Client: The target is a DUF6943 family protein from Flammeovirgaceae: MYLIQSYSVNSSLQADFYIQSKGVNAGKPMREPSANCFIVLTDRSQLLPDYFYYMVLAAFNTGIFRKYLSGSVIPFLTQKDFSKALLEYYKRGG

The starting antibody Fv, numbered sequentially along each chain, is: VH: QVQLVQSGAEVKKPGSSVKVSCKAFGGTNIDLDYSWVRQAPGQGLEWMGRIDPDDGETNYAQKFQGRVTLIADKSTNTAYMELSSLRSEDTAVYYCAGTRGTGGPLYFDIWGQGTMVTVSS VL: DIQMTQSPSSLSASVGDRVTITCRASQGVSRFVAWYQQKPEKAPKSLIYATSYLQSGVPSRFSGSGSGTDFTLTISSLQPEDFATYYCQQIYSLPPTFGGGTKVEIK

Computed backbone of the complex, before any changes:
Amino acid sequence: MYLIQSYSVNSSLQADFYIQSKGVNAGKPMREPSANCFIVLTDRSQLLPDYFYYMVLAAFNTGIFRKYLSGSVIPFLTQKDFSKALLEYYKRGG
Amino acid sequence: QVQLVQSGAEVKKPGSSVKVSCKAFGGTNIDLDYSWVRQAPGQGLEWMGRIDPDDGETNYAQKFQGRVTLIADKSTNTAYMELSSLRSEDTAVYYCAGTRGTGGPLYFDIWGQGTMVTVSS
Amino acid sequence: DIQMTQSPSSLSASVGDRVTITCRASQGVSRFVAWYQQKPEKAPKSLIYATSYLQSGVPSRFSGSGSGTDFTLTISSLQPEDFATYYCQQIYSLPPTFGGGTKVEIK
């Protein structure tokens, strides 16, 4: 179980980790926020944040998120497309 | 900024059906799942179901299973909720609500203005 | 289904008061509770997701806390525009379920 949401610069609360949302590297997990990212919040009793971080990193390294990028000048990844790309990665057996 | 705009108020007789529309505006790449939430006069909020426009996948609340049908048209960014066999207890405001993720927690950060449906003899 | 029990059902407070609203889940929902504000004849407005994370544009006087089964919405200094009904919602499992609401009236 996890939730992703657009990062708000007004929030003082730290998330479990972050995911880049714009550029050719959209989908890349990060330890610190940037202006264009998602926050990630897990049910830590079922999904350890570090395990999920490296699972997303493994998916990113296959290039799976590139298939789901939108936009012609500055690529971007929607929350919905991130979730679909990660599910496709899982179904392929990773 | 994405906005959800719903069809106008309806007055219906018991036994009939109603179909409420919800159109999304605010970009060239609207990418939402839609839920429907109703509120009877003076009452709380009640989730009815959701739909993913990409593949038509739905989940319905058990209370409405068999009476509610959700439809989405990705090409027009429009979702529809049809409720059949209407009864007076179905008198409520019907909201569409959007989520930006799929397959996860249903957090509604985008709401339509609501559609009043009145069921009376 | 997970039941959300919200209390109090209504309260009256003065401008500047600290207001606390509670919500209890019938079983564990981790951190996955949201809060909404609804003014009369308006759609609900998102305030907080995942217990404590403020939605963009929500004033910092709103805060949330809790975990597991017990959750709290706090308004640190009540303002006249905070007159509304507040709902909690568990977003942990289908069907998502709402609390019964808390009507906040300004004296």

Consultant: All structures and binding outcomes here come from computational prediction, not from measurement.

Client: Heavy Leu32 in CDR-H1 hydrogen-bonds through its backbone to target Lys80, and heavy Pro105 in CDR-H3 rests on target Met1, Tyr2 and Leu3. Do L32A and P105T improve binding, or are they a liability?

Consultant: They're a predicted liability. Heavy Ala32 loses the bond, and heavy Thr105 reaches only target Leu3. Neighboring CDR-H1 bonds also disappear, so both loops may sit less snugly.

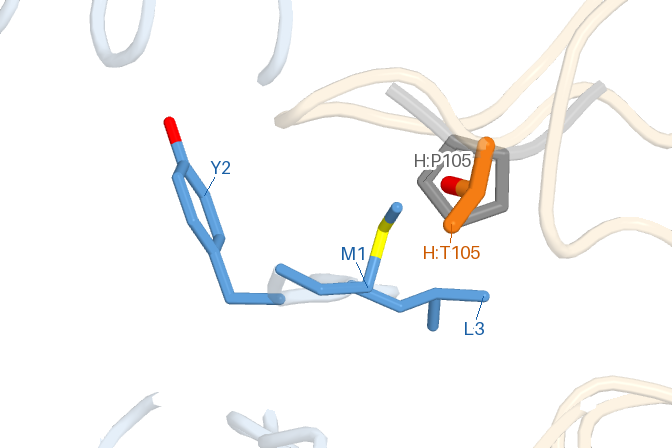
Heavy P105T beside target Met1, Tyr2 and Leu3, with the old side chain gray, the new one orange and target residues blue. In every panel, a dashed line is a polar contact in that particular model; the description keeps to bonds found in a majority of the models.

Client: Heavy Thr102 touches target Lys80, while light framework Tyr49 covers target Leu3, Gln5 and Ile39. Would binding be better or worse after heavy T102L and light Y49L?

Consultant: Worse, by prediction. Heavy Leu102 adds a backbone bond to target Ser83, but heavy Arg100 loses its bond to target Lys80. Light Leu49 no longer reaches target Ile39, perhaps being too short.

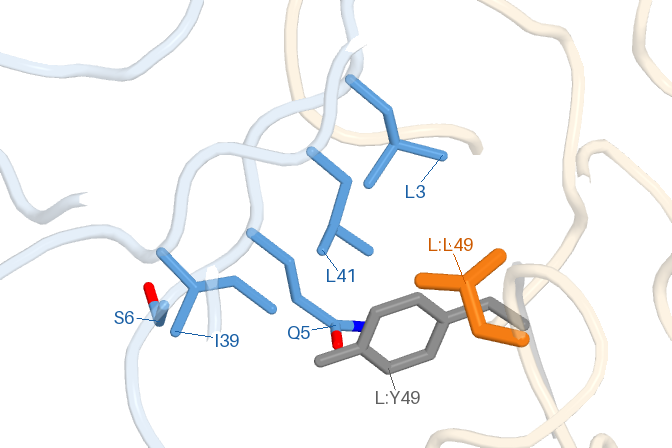
Light Y49L near target Leu3, Gln5 and Ile39.

Client: Heavy Asp52 in CDR-H2 forms salt bridges with target Lys80 and Lys84. Light Tyr92 in CDR-L3 touches target Met1 and hydrogen-bonds to Asp43 and Gln46. With heavy D52E and light Y92I, which way would binding move?

Consultant: Downward, most likely. Heavy Glu52 bridges only to target Lys80, suggesting that length matters alongside charge. Light Ile92 has no hydroxyl to make tyrosine's bonds.

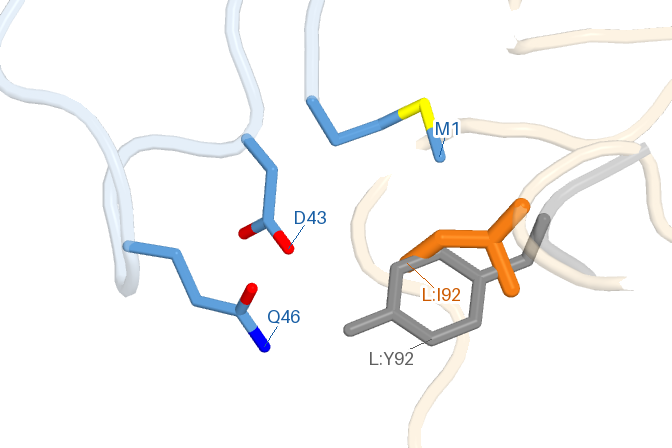
Light Y92I near target Met1, Asp43 and Gln46.

Client: Heavy Asp109 hydrogen-bonds to target Gln5. Light Tyr53 in CDR-L2 lies against target Leu13, Ile39 and Leu41 and bonds to the Gln14 backbone. Could heavy D109T and light Y53W weaken the interaction?

Consultant: Unlikely; predicted binding stays similar. Both hydrogen bonds go, but light Trp53 keeps the hydrophobic contacts and spreads onto target Gln14 and Ala15, which may compensate.

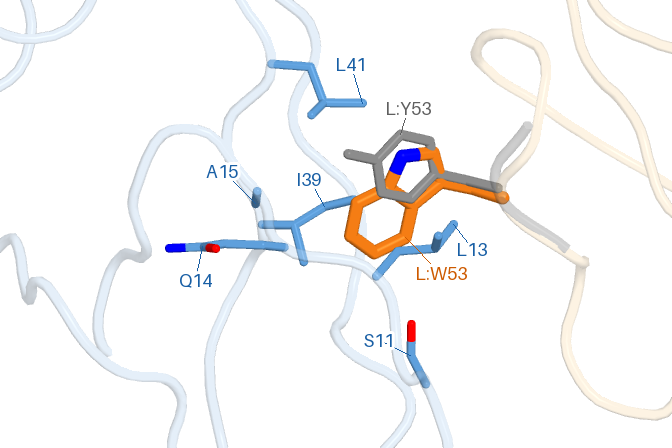
Light Y53W among target Leu13, Gln14, Ala15, Ile39 and Leu41.

Client: Heavy Asn29 hydrogen-bonds to target Ser70, and heavy Tyr107 leans on target Gln5. Are N29D and Y107F gain-of-affinity replacements?

Consultant: No, computed affinity is about unchanged. Heavy Asp29 trades its bond for contact with target Phe76. Heavy Phe107 still meets target Gln5, so the hydroxyl seems dispensable.

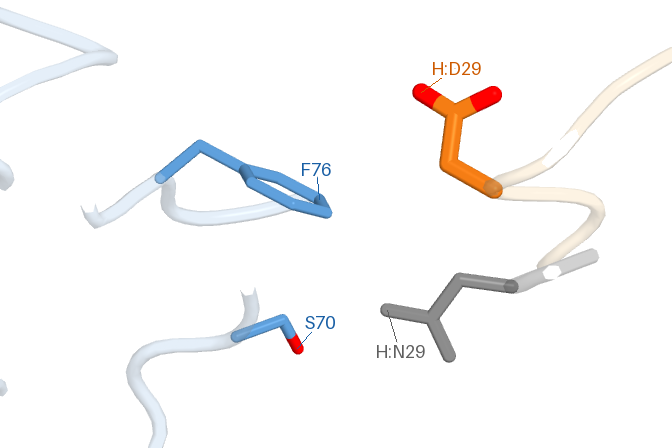
Heavy N29D near target Ser70 and Phe76.

Client: Heavy Leu32 and Thr102 both contact target Lys80, and light Ser30 in CDR-L1 bonds to target Asp43. Do heavy L32E, heavy T102S and light S30K help or hurt?

Consultant: They're a severe predicted liability. No reliable binding arrangement emerges, so contacts can't explain it. The new charges look complementary to those target residues, but that seems insufficient.

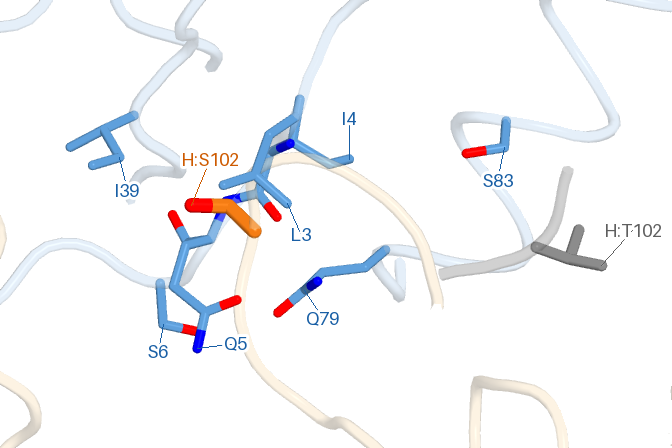
Heavy T102S, overlaid on the earlier design's pose, near target Gln5, Gln79 and Ser83.

Client: Heavy Asp31 bonds to target Thr78 and pairs with Lys80, close to the target's acidic Asp81. Heavy Asp109 bonds to target Gln5. Better or worse after D31N and D109E?

Consultant: Better, in the prediction, and this variant becomes the current lead. Heavy Asn31 gives up the salt bridge but hydrogen-bonds to both target Thr78 and Asp81, plausibly turning repulsion into attraction. Heavy Glu109 keeps the bond to target Gln5; its share of the gain is unknown.

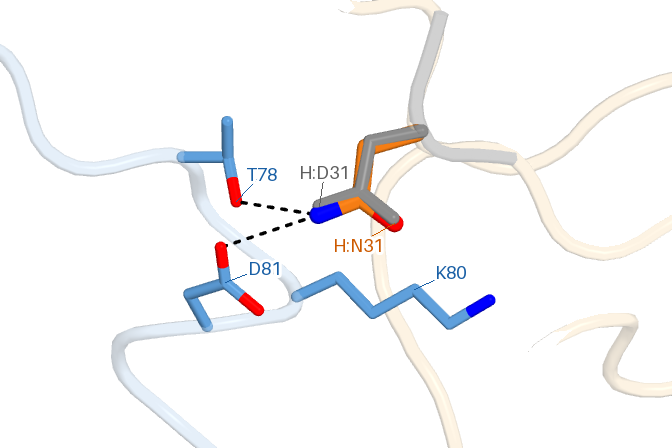
Heavy D31N beside target Thr78, Lys80 and Asp81.

Client: Heavy Gly101 grazes target Gln79 and Lys80, heavy Glu109 bonds to target Gln5, and light Phe32 covers target Met1, Leu3, Thr42 and Asp43. If the current lead acquires heavy G101S, heavy E109L and light F32I, where does binding go?

Consultant: Sharply downward, most likely, with no dependable docking. Losing the broad aromatic ring is one possible cause, but the replacements can't be separated.

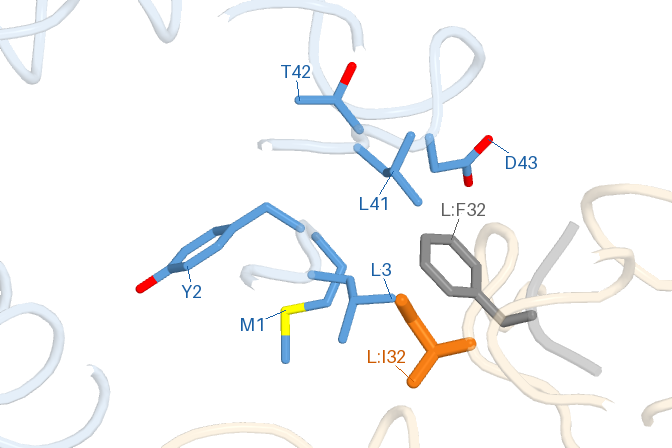
Light F32I near target Met1, Leu3, Thr42 and Asp43.

Client: Heavy Asp54 pairs with target Lys80 and Lys84. Heavy Arg100 touches target Gln79 and makes a backbone bond with Lys80. Could D54V and R100K weaken the interaction?

Consultant: Yes, predicted binding weakens greatly. Heavy Lys100 preserves arginine's contacts, whereas heavy Val54 hardly reaches either target lysine. The lost salt bridges are the likelier cause.

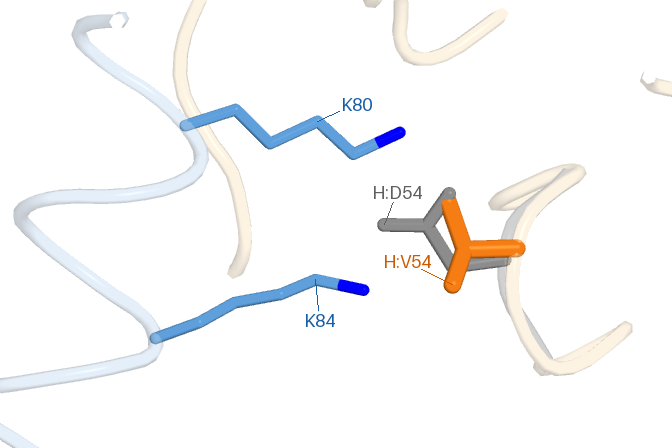
Heavy D54V near target Lys80 and Lys84.

Client: Heavy Glu109 still bonds to target Gln5, and light Phe32 sits on the patch around target Met1. Would heavy E109D with light F32R gain affinity?

Consultant: No, predicted affinity falls steeply, and the complex has no trustworthy arrangement. The starting design accommodates heavy Asp109, so suspicion falls on light Arg32, a charge on a partly hydrophobic surface.

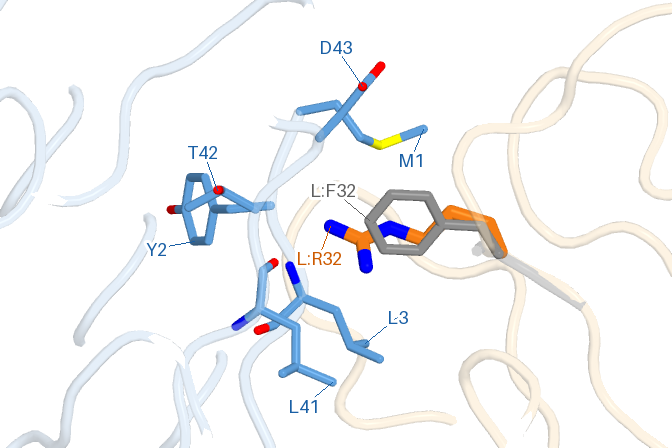
Light F32R, overlaid on the earlier design's pose, near target Met1, Leu3, Thr42 and Asp43.

Client: Back to heavy Leu32, bonded to target Lys80, and heavy Pro105, on the target's first three residues. Are L32V and P105H an improvement or a liability?

Consultant: A liability, as modelled. Heavy Val32 loses the backbone bond, and heavy His105 only brushes the target's N-terminus. As with alanine and threonine earlier, the original pair seems to shape these loops better.

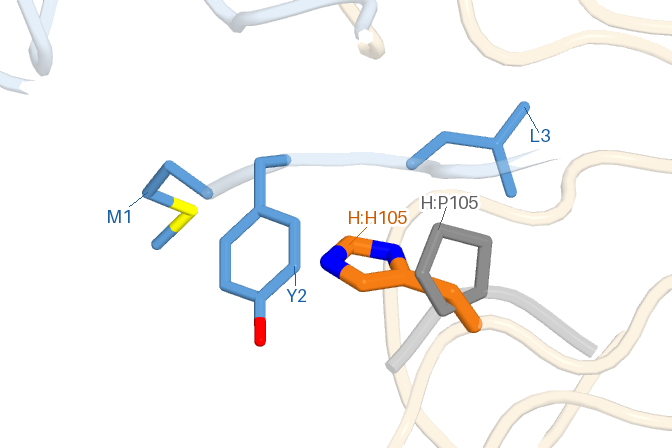
Heavy P105H near target Met1, Tyr2 and Leu3.

Client: Heavy Asn29 contacts target Ser70 and Phe76, heavy Gly101 skims target Gln79 and Lys80, and heavy Gly103 has no lasting contact. Better or worse after N29Y, G101N and G103N?

Consultant: Predicted binding is better, and all three enter the current lead. Heavy Tyr29 lies across target Ser70, Phe76 and Thr78, heavy Asn101 hydrogen-bonds to target Gln79, and heavy Asn103 stays unengaged. Both the wider packing and the new bond could contribute.

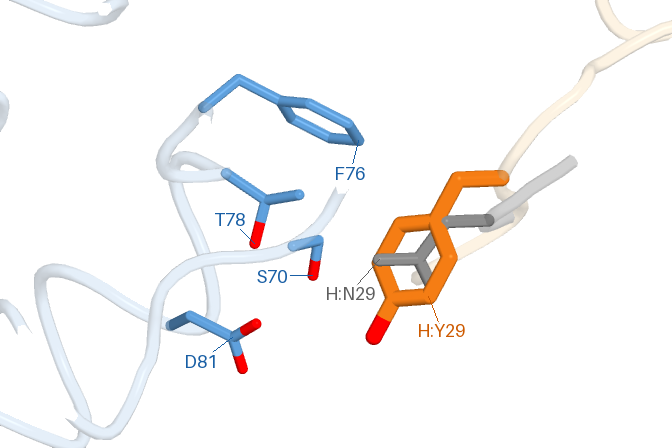
Heavy N29Y against target Ser70, Phe76 and Thr78.

Client: Heavy Tyr29 now covers that patch, and heavy Tyr107 touches target Gln5. Light Arg31 pairs with target Asp16, touches Leu41 and bonds to the Thr42 backbone. Where would heavy Y29H, heavy Y107R and light R31K move binding?

Consultant: Far downward, most likely. Heavy His29 bonds to target Ser70 but leaves Thr78. Heavy Arg107 bonds to target Gln5 while heavy Glu109 lets go. Light Lys31 keeps only target Leu41, suggesting that charge alone can't reproduce arginine's reach and bonding.

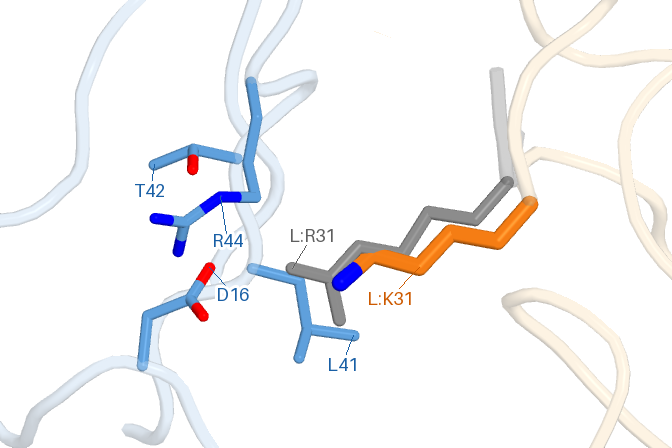
Light R31K near target Asp16, Leu41, Thr42 and Arg44.

Client: Heavy Asp52 and Asp54 pair with target Lys80 and Lys84, and light Tyr92 bonds to target Asp43 and Gln46. Could heavy D52S, heavy D54P and light Y92N weaken the interaction?

Consultant: Yes, weakening is predicted. Both positions lose their salt bridges, and light Asn92 loses tyrosine's bonds. Heavy Ser52 and the heavy Pro53 backbone do hydrogen-bond to target Lys80, perhaps cushioning the loss.

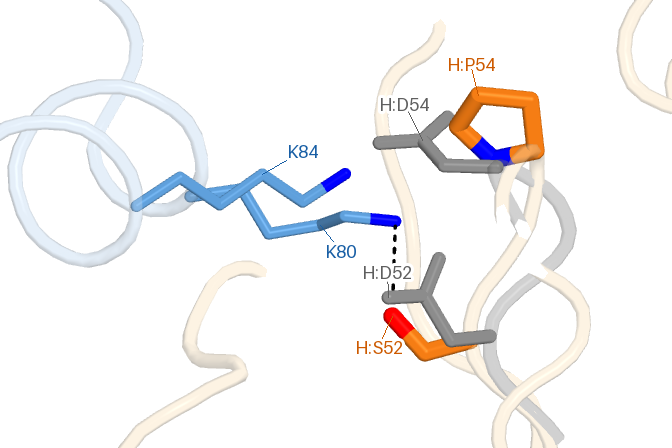
Heavy D54P and D52S near target Lys80 and Lys84.

Client: Light Phe32 spans the target's N-terminus, Thr42 and Asp43, while light Tyr53 covers target Leu13, Ile39 and Leu41. Are F32Y and Y53E gain-of-affinity replacements?

Consultant: No, computed affinity drops greatly. Light Tyr32 adds bonds to the backbone of target Met1, Leu41 and Asp43, yet light Glu53 retains only target Leu13. A carboxylate probably suits that hydrophobic patch poorly, though light Tyr32 isn't cleared.

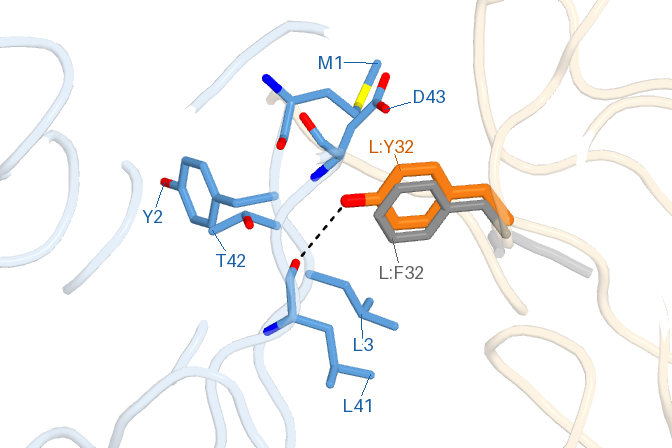
Light F32Y near target Met1, Leu3, Leu41 and Asp43.

Client: Heavy Phe108 makes no sustained target contact, and light Ser52 just grazes target Leu13. Do heavy F108L and light S52K improve binding, or are they a liability?

Consultant: They improve predicted binding and join the current lead. Light Lys52 rests on target Leu13, presumably through its long hydrocarbon stem. Heavy Leu108 remains out of contact but may reshape CDR-H3, since heavy Asn101 now touches target Leu3 and bonds to the Ile4 backbone.

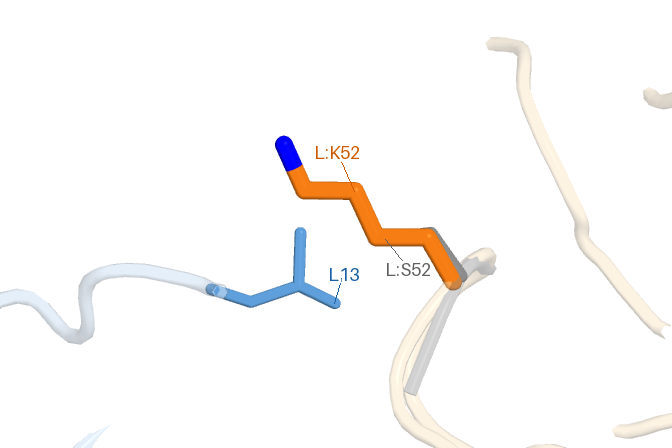
Light S52K beside target Leu13.

Client: Heavy Arg100 contacts target Gln79 and Lys80, heavy Leu108 sits off the target, and heavy Glu109 bonds to target Gln5. Better or worse after R100Y, L108F and E109D?

Consultant: Worse, apparently, in the prediction. Heavy Tyr100 and Asp109 keep their predecessors' contacts, and heavy Phe108 adds none, so the contacts don't explain the decline.

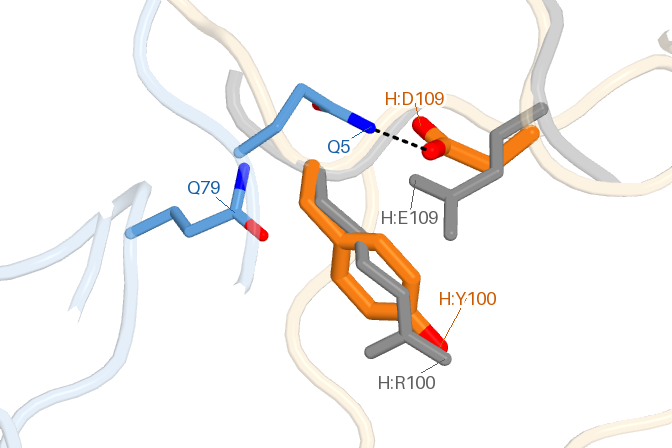
Heavy R100Y and E109D near target Gln79 and Gln5.

Client: Heavy Asp52 pairs with target Lys80 and Lys84, and light Arg31 with target Asp16. With heavy D52L and light R31N, which way would binding move?

Consultant: Steeply downward, most likely, with no convincing placement on the target. Removing charge partners from both chains is a plausible reason.

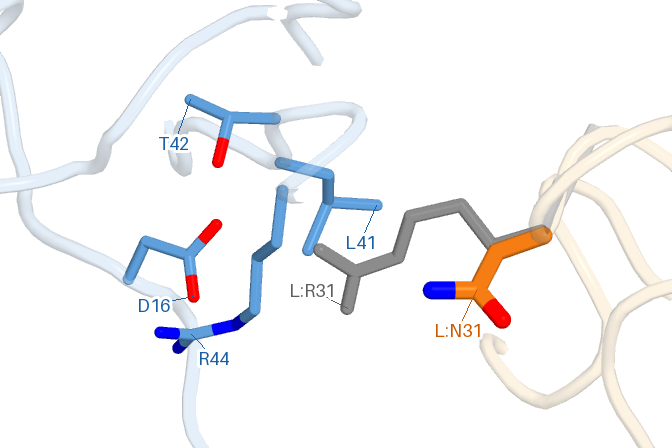
Light R31N near target Asp16, Leu41, Thr42 and Arg44.

Client: Which design is best overall?

Consultant: The current lead, carrying heavy N29Y, D31N, G101N, G103N, F108L and D109E with light S52K. Its interface is confidently modelled, and its predicted binding is far better than the start's.

Its sequence is: VH: QVQLVQSGAEVKKPGSSVKVSCKAFGGTYINLDYSWVRQAPGQGLEWMGRIDPDDGETNYAQKFQGRVTLIADKSTNTAYMELSSLRSEDTAVYYCAGTRNTNGPLYLEIWGQGTMVTVSS VL: DIQMTQSPSSLSASVGDRVTITCRASQGVSRFVAWYQQKPEKAPKSLIYATKYLQSGVPSRFSGSGSGTDFTLTISSLQPEDFATYYCQQIYSLPPTFGGGTKVEIK

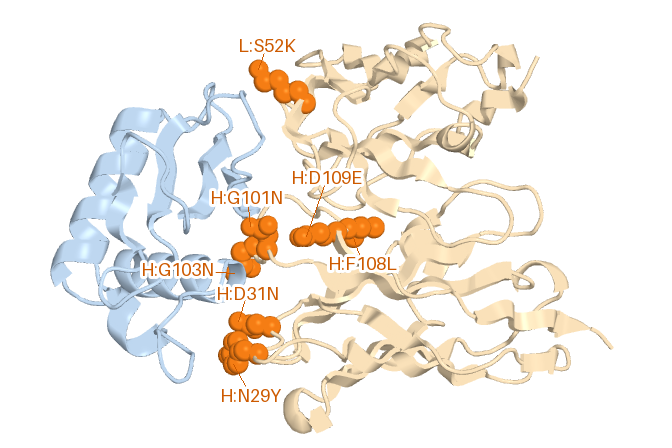
The final complex, with the target pale blue, the binder pale orange and side chains that differ from the start as orange spheres.

Client: What does this target want from a binder?

Consultant: The predictions favor aspartates at heavy 33, 52 and 54 around the target's helical Lys80 and Lys84, neutral asparagine at heavy 31 beside target Asp81, and arginine at light 31 for target Asp16.

They also favor aromatic rings at heavy 29 on target Phe76, at light 32 and 92 around target Met1 and Asp43, and at light 49 and 53 over target Ile39 and Leu41, with light Lys52 alongside on target Leu13. Heavy Leu32, Asn101 and Pro105 appear to seat the loops, while heavy Glu109 bonds to target Gln5.

They disfavor removing the salt bridges at heavy 52 and 54 or light 31, and exchanging those light-chain rings for smaller or charged side chains. Since replacements always come in groups here, each single preference remains an inference.